Side-chain substitutions in a minibinder against an Hsp90 activator homologue

The target is Activator of Hsp90 ATPase homologue 1/2-like C-terminal domain-containing protein.

Target sequence: MSKLIDAEIKQSTLVRATPEMVYDALTTAKGLDAWFTVGSEVDARPGGSITFRWKDWGPDKYTTTSRGPVLEAKRPERFVFQWYADDPSYATTIEIDFEAVEEGTIVRLREYGYHDTPSGRAALLECAAGWGEALTLMKYYVEHGIVY

Starting minibinder: SKTKEELLAEYRRQLQELFDQAEKSDDNAELASIFVQALRVFMEAIEDPKALSEAYQQAGQIAKEIPDVKELVRQLKELAKKFV

This is the structural model for those sequences.
């Protein structure tokens, strides 16, 4: 019935900062609100929740709220949560791993669980581009204090 | 470790193979998978931060404006030519 799309979003970037700094930029309300969201809420623990609130974000003036449960939160190495990118009837899963390297931190993001429907395919493609832009903006914010 | 030129050549080869597969496909799930894979390869190939941000913004616009997945993949191919 609800066949899943076999592809996953996979995005990665090197951020020239400590894993703790990079983790906090993606997993705290203060961090997210500095470069990405407005009034986000994060309870970063298994069984907690994360709420993203966007207002006038990007050229399309994206304004929406997305909320979902936190499944894993192992600072500064791993953060896993879900949200409802396509339809409220099912969640997709986002896994973010933070690998310490000599030059800083490699962030590896995966998102999966999109249904093979017209709207699920559209949501997958939009999110793939959106996460790519978000990780790029996060990198420059953390490295240089630049907000685009 | 590979040189920059070897990495770019590898990225171009991967993109060419993906776009060739897309032209032969009429399966929307396969085409969506190809788009996501091609986008990932595309992102890894771009080193300039301004170019990377611009590429994501344009890919996002393509994904929002074009309902036909095969045409989306074709537009991603045209976008990739600007940056890779």
């Amino acid at each position: 019935m609800s066949k899943l799309i076999d592809a996953e979003i996979k995005q990665s970037t090197l951020v020239r900062a400590t894993p703790e700094m990079v983790y906090d930029a993606l997993t705290t309300a203060k961090g997210l609100d500095a470069w990405f969201t407005v009034g986000s809420e994060v309870d970063a623990r298994p069984g907690g929740s994360i709420t993203f609130r966007w207002k006038d974000w990007g050229p399309d003036k994206y304004t929406t709220t997305s909320r979902g449960p936190v499944l894993e939160a192992k600072r500064p190495e791993r953060f896993v949560f879900q949200w409802y990118a396509d339809d409220p009837s099912y969640a997709t899963t986002i896994e973010i791993d933070f690998e310490a390297v000599e030059e800083g931190t490699i962030v590896r993001l995966r998102e999966y669980g999109y249904h093979d429907t017209p709207s699920g395919r559209a949501a997958l493609l939009e999110c793939a581009a959106g996460w790519g832009e978000a990780l790029t903006l996060m990198k420059y914010y953390v490295e240089h204090g630049i907000v685009y | 470790s590979k040189t920059k030129e070897e990495l770019l050549a590898e990225y171009r080869r991967q993109l060419q193979e993906l776009f060739d597969q897309a032209e032969k496909s009429d399966d929307n799930a396969e085409l969506a998978s190809i788009f996501v894979q091609a986008l990932r390869v595309f992102m890894e190939a771009i080193e300039d931060p301004k170019a990377l941000s611009e590429a994501y913004q344009q890919a996002g616009q393509i994904a929002k404006e074009i309902p036909d997945v095969k045409e989306l993949v074709r537009q991603l191919k045209e976008l990739a030519k600007k940056f890779v």

Every structure and every change in binding described here is a computed prediction, with no measurement behind it.

1. R40A, M43K and A59L together are predicted to be harmful. In the starting binder, R40 on helix 2 grazes target K10, A59 on helix 3 grazes target A129, and M43 has no stable partner. The variant cannot be placed reliably on the target, so its contacts offer no explanation.

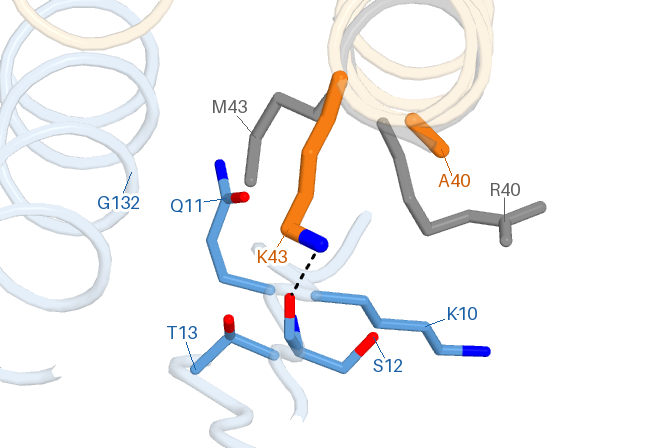
M43K and R40A near target K10, Q11 and T13, with old side chains in gray, new ones in orange and target residues in blue. Here and below, any dashes link polar atoms that lie close in one sampled model; the text goes by what most predictions agree on, which may be fewer bonds.

2. A29E, Y56Q and A59V make a much poorer predicted binder than the start. Both alanines make only glancing contact, whereas binder Y56 lies against G132 and E133 on a target helix. Glycine leaves room for a broad ring, so losing the tyrosine may matter most, although there is no dependable model of this complex.

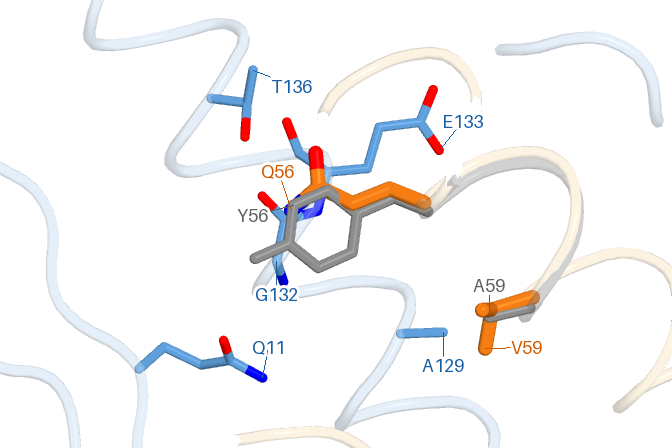
Y56Q and A59V, overlaid on the earlier design's pose, near target A129, G132 and E133.

3. Combining L39V, R40Y and P49G is predicted to be strongly deleterious. In the start, binder L39 covers target A128 and A129, and binder P49 meets target Y140. The variant's placement is uncertain, but valine may fall short of the alanines, and glycine may loosen helix 3.

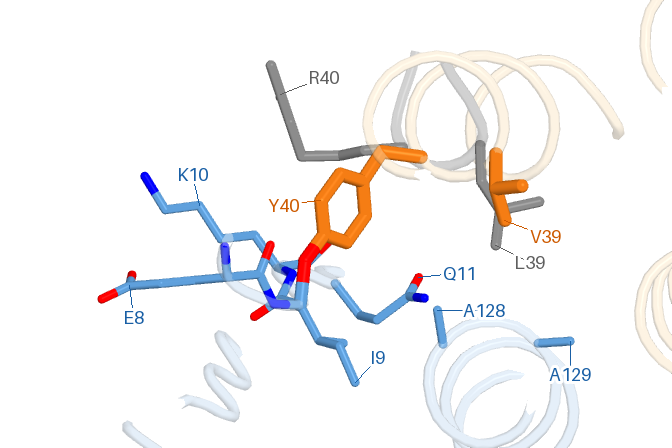
R40Y and L39V beside target K10, Q11, A128 and A129.

4. A32I, R40Q and M43Q yield a much better predicted binder. Where binder A32 only brushed target L124 and L125, I32 nestles against both and reaches I5, A7 and R121. Further along helix 2, Q40 rests on target K10 and Q43 hydrogen bonds to target T13, both on a strand. Filling a largely hydrophobic patch is a plausible source of the gain, though no substitution is tested alone. All three carry forward in the best design so far.

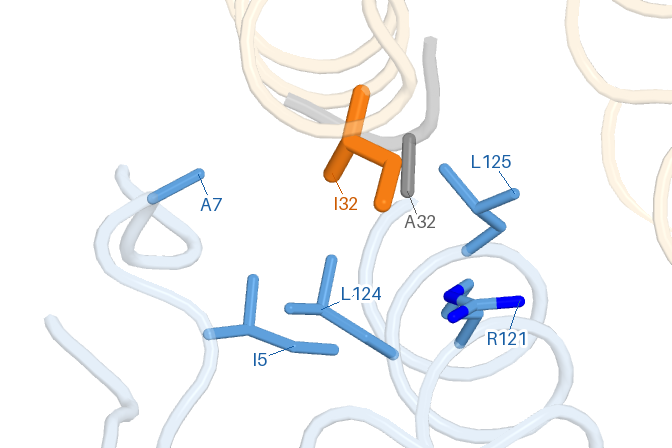
A32I among target I5, A7, R121, L124 and L125.

5. F35K, L39Q and S53A are predicted to be very harmful to that design. Binder F35 ordinarily contacts target L125, L39 covers the target's alanine pair, and S53 hydrogen bonds to target E133. No convincing bound arrangement emerges, perhaps because polar groups now face a nonpolar surface and the serine hydroxyl is gone.

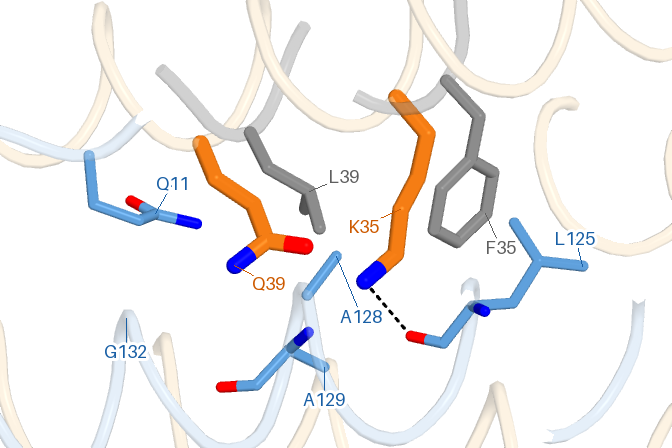
L39Q and F35K with target L125, A128 and A129.

6. With P49V, S53N and Q57N, predicted binding is far poorer. Binder V49 keeps proline's contact with target Y140 but loses Y148. Binder N53 trades the hydrogen bond to target E133 for one to Y148 and contact with L137. The shorter N57 also gives up a bond to target E133, so a weaker hold on this glutamate may contribute.

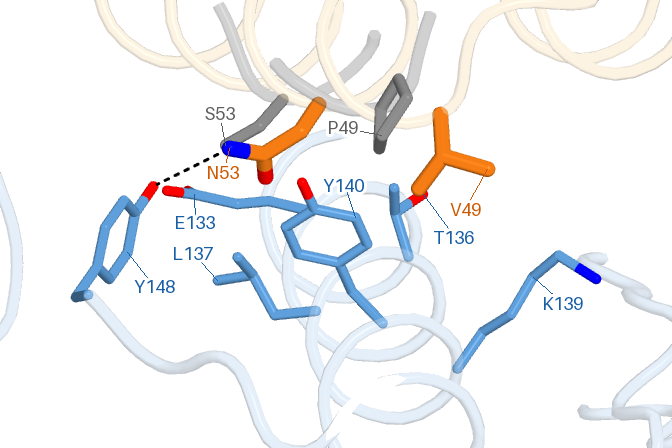
S53N and P49V near target E133, L137, Y140 and Y148.

7. The variant carrying Q40W, G60N and Q61Y is a much poorer predicted binder. Binder W40 leaves target K10 to hydrogen bond with S12, binder N60 bonds to the backbone of target E126, and Y61 finds no lasting partner. Meanwhile, binder I32 loses target L125. The larger side chains may shift the binder at a cost that the new bonds cannot repay.

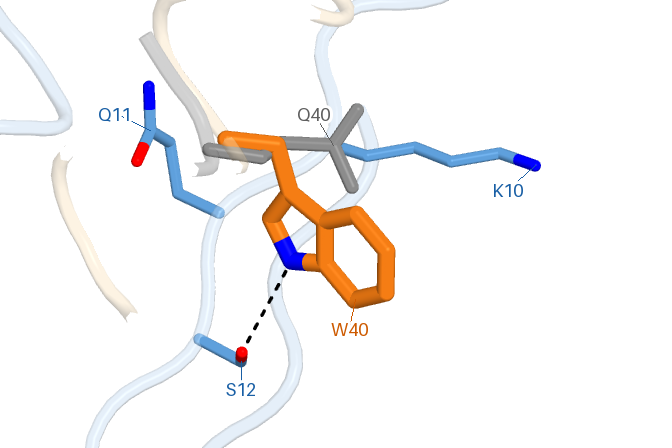
Q40W alongside target K10, Q11 and S12.

8. V36A, L52V and L72V are predicted to be neutral, and are not kept. Binder A36 loses valine's packing against target I9, but V52 still reaches target T136 and V72 still reaches target L125. New contacts elsewhere, including binder N28 with target R121, may offset the trimming.

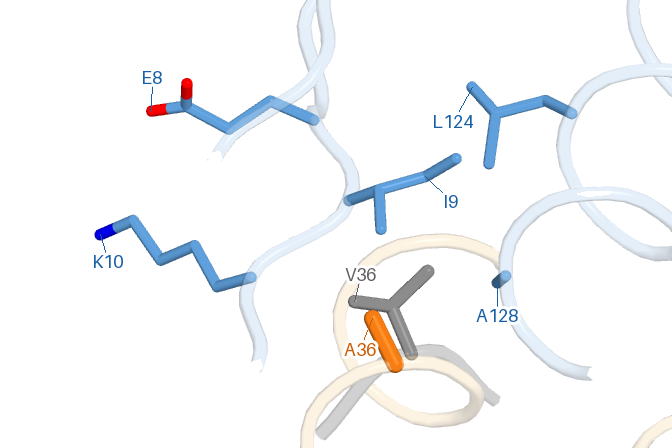
V36A near target E8, I9 and K10.

9. Introducing L39Y, P49I and A63Y is predicted to be highly deleterious. In the best design so far, binder L39 and A63 sit against a helical stretch of the target, with A63 at L125 and E126. Tyrosines could be too bulky there, though the variant gives no trustworthy structure in which to check.

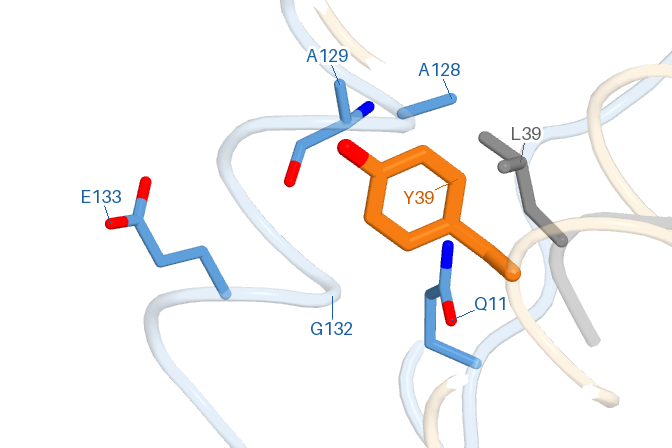
L39Y beside target Q11, A128, A129 and G132.

10. L39W, Q40H and L52Q produce a far poorer predicted binder. The replaced residues contact the target's alanine pair, K10 and T136, respectively, and the new binding geometry is unresolved. Smaller, larger and polar replacements for binder L39 have all fared badly, which suggests that leucine fits well, though other substitutions always came along.

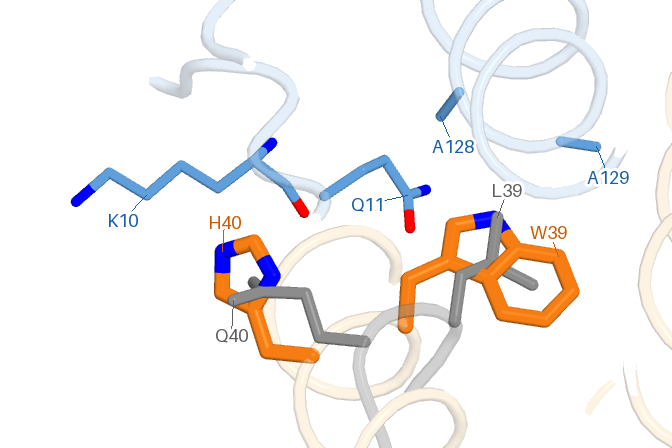
L39W and Q40H with target K10, Q11, A128 and A129.

11. Q43M, S53I and Q57R are predicted to be beneficial. Binder M43, the starting residue again, replaces a hydrogen bond to target T13 with packing against Q11 and T13. Binder I53 gives up serine's bond to target E133 but fits against E133, T136, L137 and Y148, while R57 forms a salt bridge with that glutamate. Broader nonpolar contact beside a charge pair probably outweighs the lost hydrogen bonds. This becomes the best design so far.

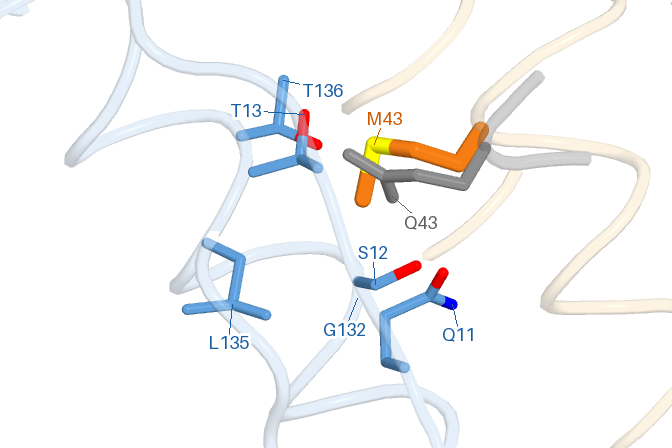
Q43M near target Q11, T13, L135 and T136.

12. R13Q, A22G and L76N are predicted to be harmless, with no gain. These positions on binder helices 1 and 4 make no persistent contact with the target before or after, which fits the outcome. The substitutions are left behind.

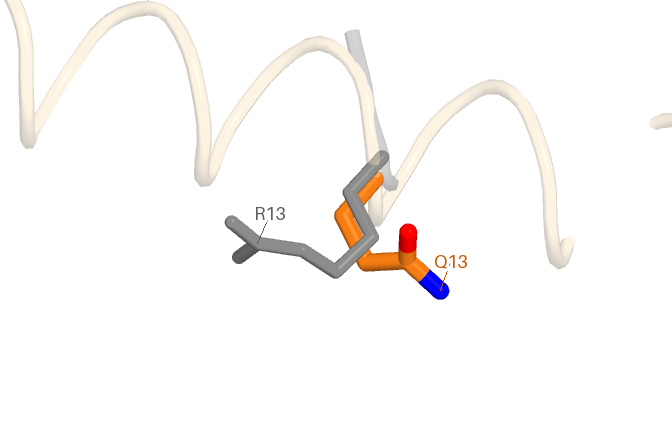
R13Q on the binder, with no target residue close enough to draw.

13. Together, Q14K, M43R and G60A are neutral for predicted binding. Binder R43 hydrogen bonds to target Q11, T136 and the G132 backbone, but binder L39 and Y56 lose their bonds to target Q11, so the changes may cancel. Binder K14 has no regular partner, and A60 skims the target as glycine did. Variant 11 remains the best design so far.

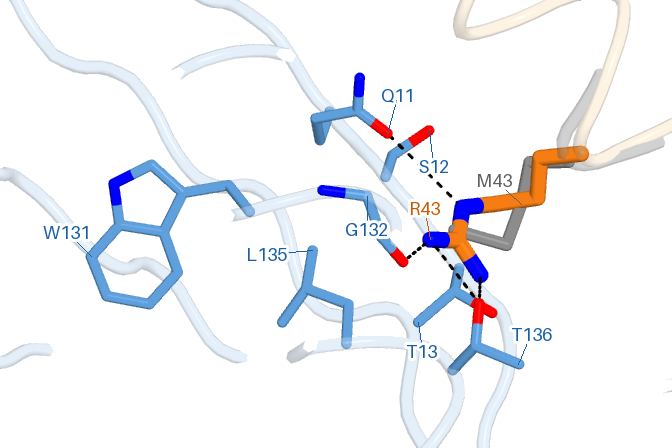
M43R among target Q11, T13, G132 and T136.

14. I32V, E47I and A63D give a poorer predicted binder. Binder V32 retains target R121 and L124 but loses I5, A7 and L125, consistent with isoleucine's extra reach being useful. Binder D63 loses alanine's contacts with target L125 and E126, possibly through repulsion by the glutamate. Binder position 47 has little contact either way.

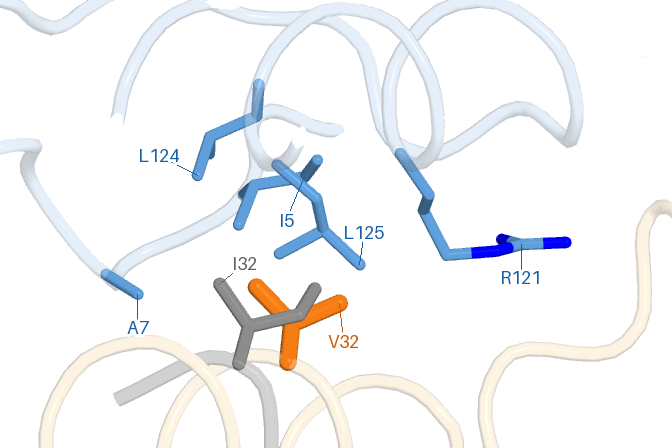
I32V with target I5, A7, R121, L124 and L125.

15. The set F35D, P49I and A63L is predicted to be severely harmful. Binder D35 and L63 keep their predecessors' partners, while I49 stays on target Y140 and exchanges Y148 for K139. Binder I32, however, loses target A7, L124 and L125. Pressing a charged aspartate against target L125 is probably costly and may disturb the neighboring packing.

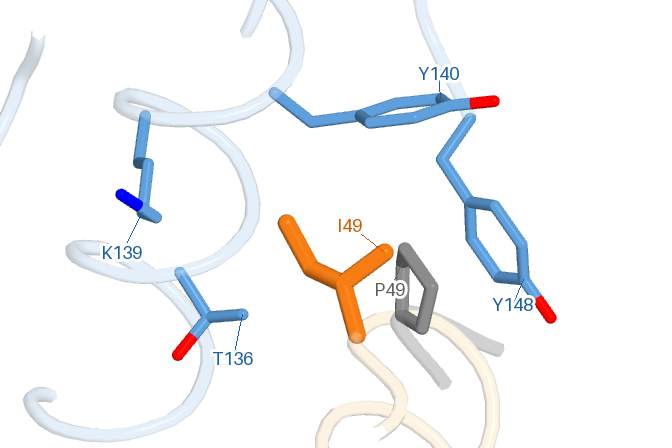
P49I near target K139, Y140 and Y148.

16. L39Q, R57Y and L72Y are predicted to be deleterious. Binder Q39 hydrogen bonds to target Q11 but no longer covers the alanine pair. Binder Y57 abandons the salt bridge with target E133 for the loop residues P59 and D60, while Y72 stays on target L125. The new contacts seem not to make up for those lost.

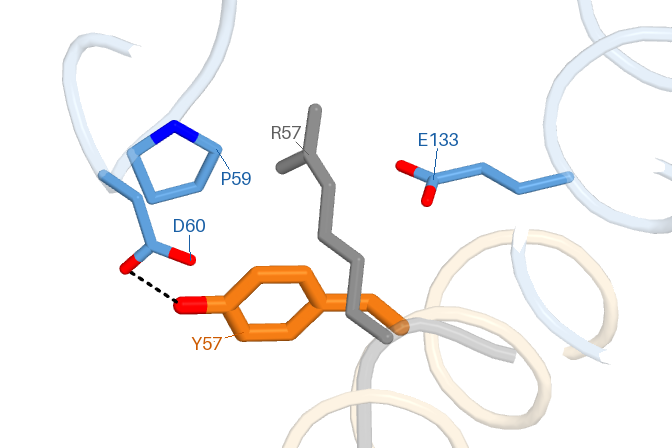
R57Y beside target P59, D60 and E133.

The best design overall is variant 11, a much better predicted binder than the start, from which it differs by A32I, R40Q, S53I and Q57R.

Final sequence: SKTKEELLAEYRRQLQELFDQAEKSDDNAELISIFVQALQVFMEAIEDPKALIEAYRQAGQIAKEIPDVKELVRQLKELAKKFV

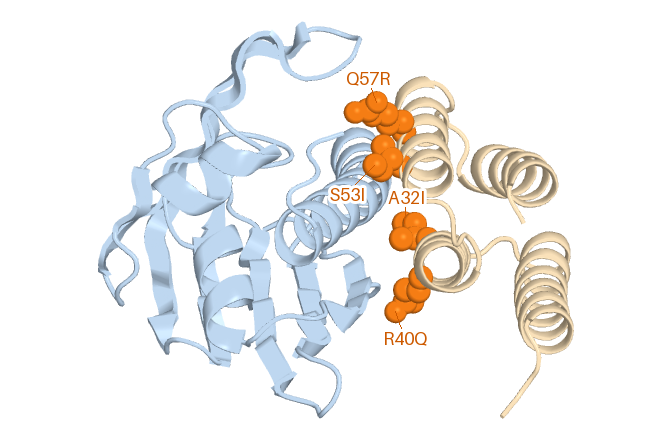
The final complex, with the target in pale blue, the binder in pale orange and side chains that differ from the start as orange spheres.

Because substitutions always come in groups, the preferences at single positions are inferences. On binder helix 2, the predictions favor well-fitted hydrophobic side chains: I32 in the patch around target L124, F35 against target L125, and L39 over target A128 and A129. Binder Q40 and M43 follow the target strand from K10 to T13, and position 43 also appears to accept glutamine or arginine.

On helix 3, they favor P49 against target Y140 and Y148, a branched hydrophobic residue at 53 beside target L137, an aromatic ring at 56 over target G132, a positive charge at 57 for target E133, and a small alanine at 63. They argue against charge at binder positions 35 and 63, shortening I32, replacing L39 or P49, and adding hydrogen bonds at the expense of the packing around target L125.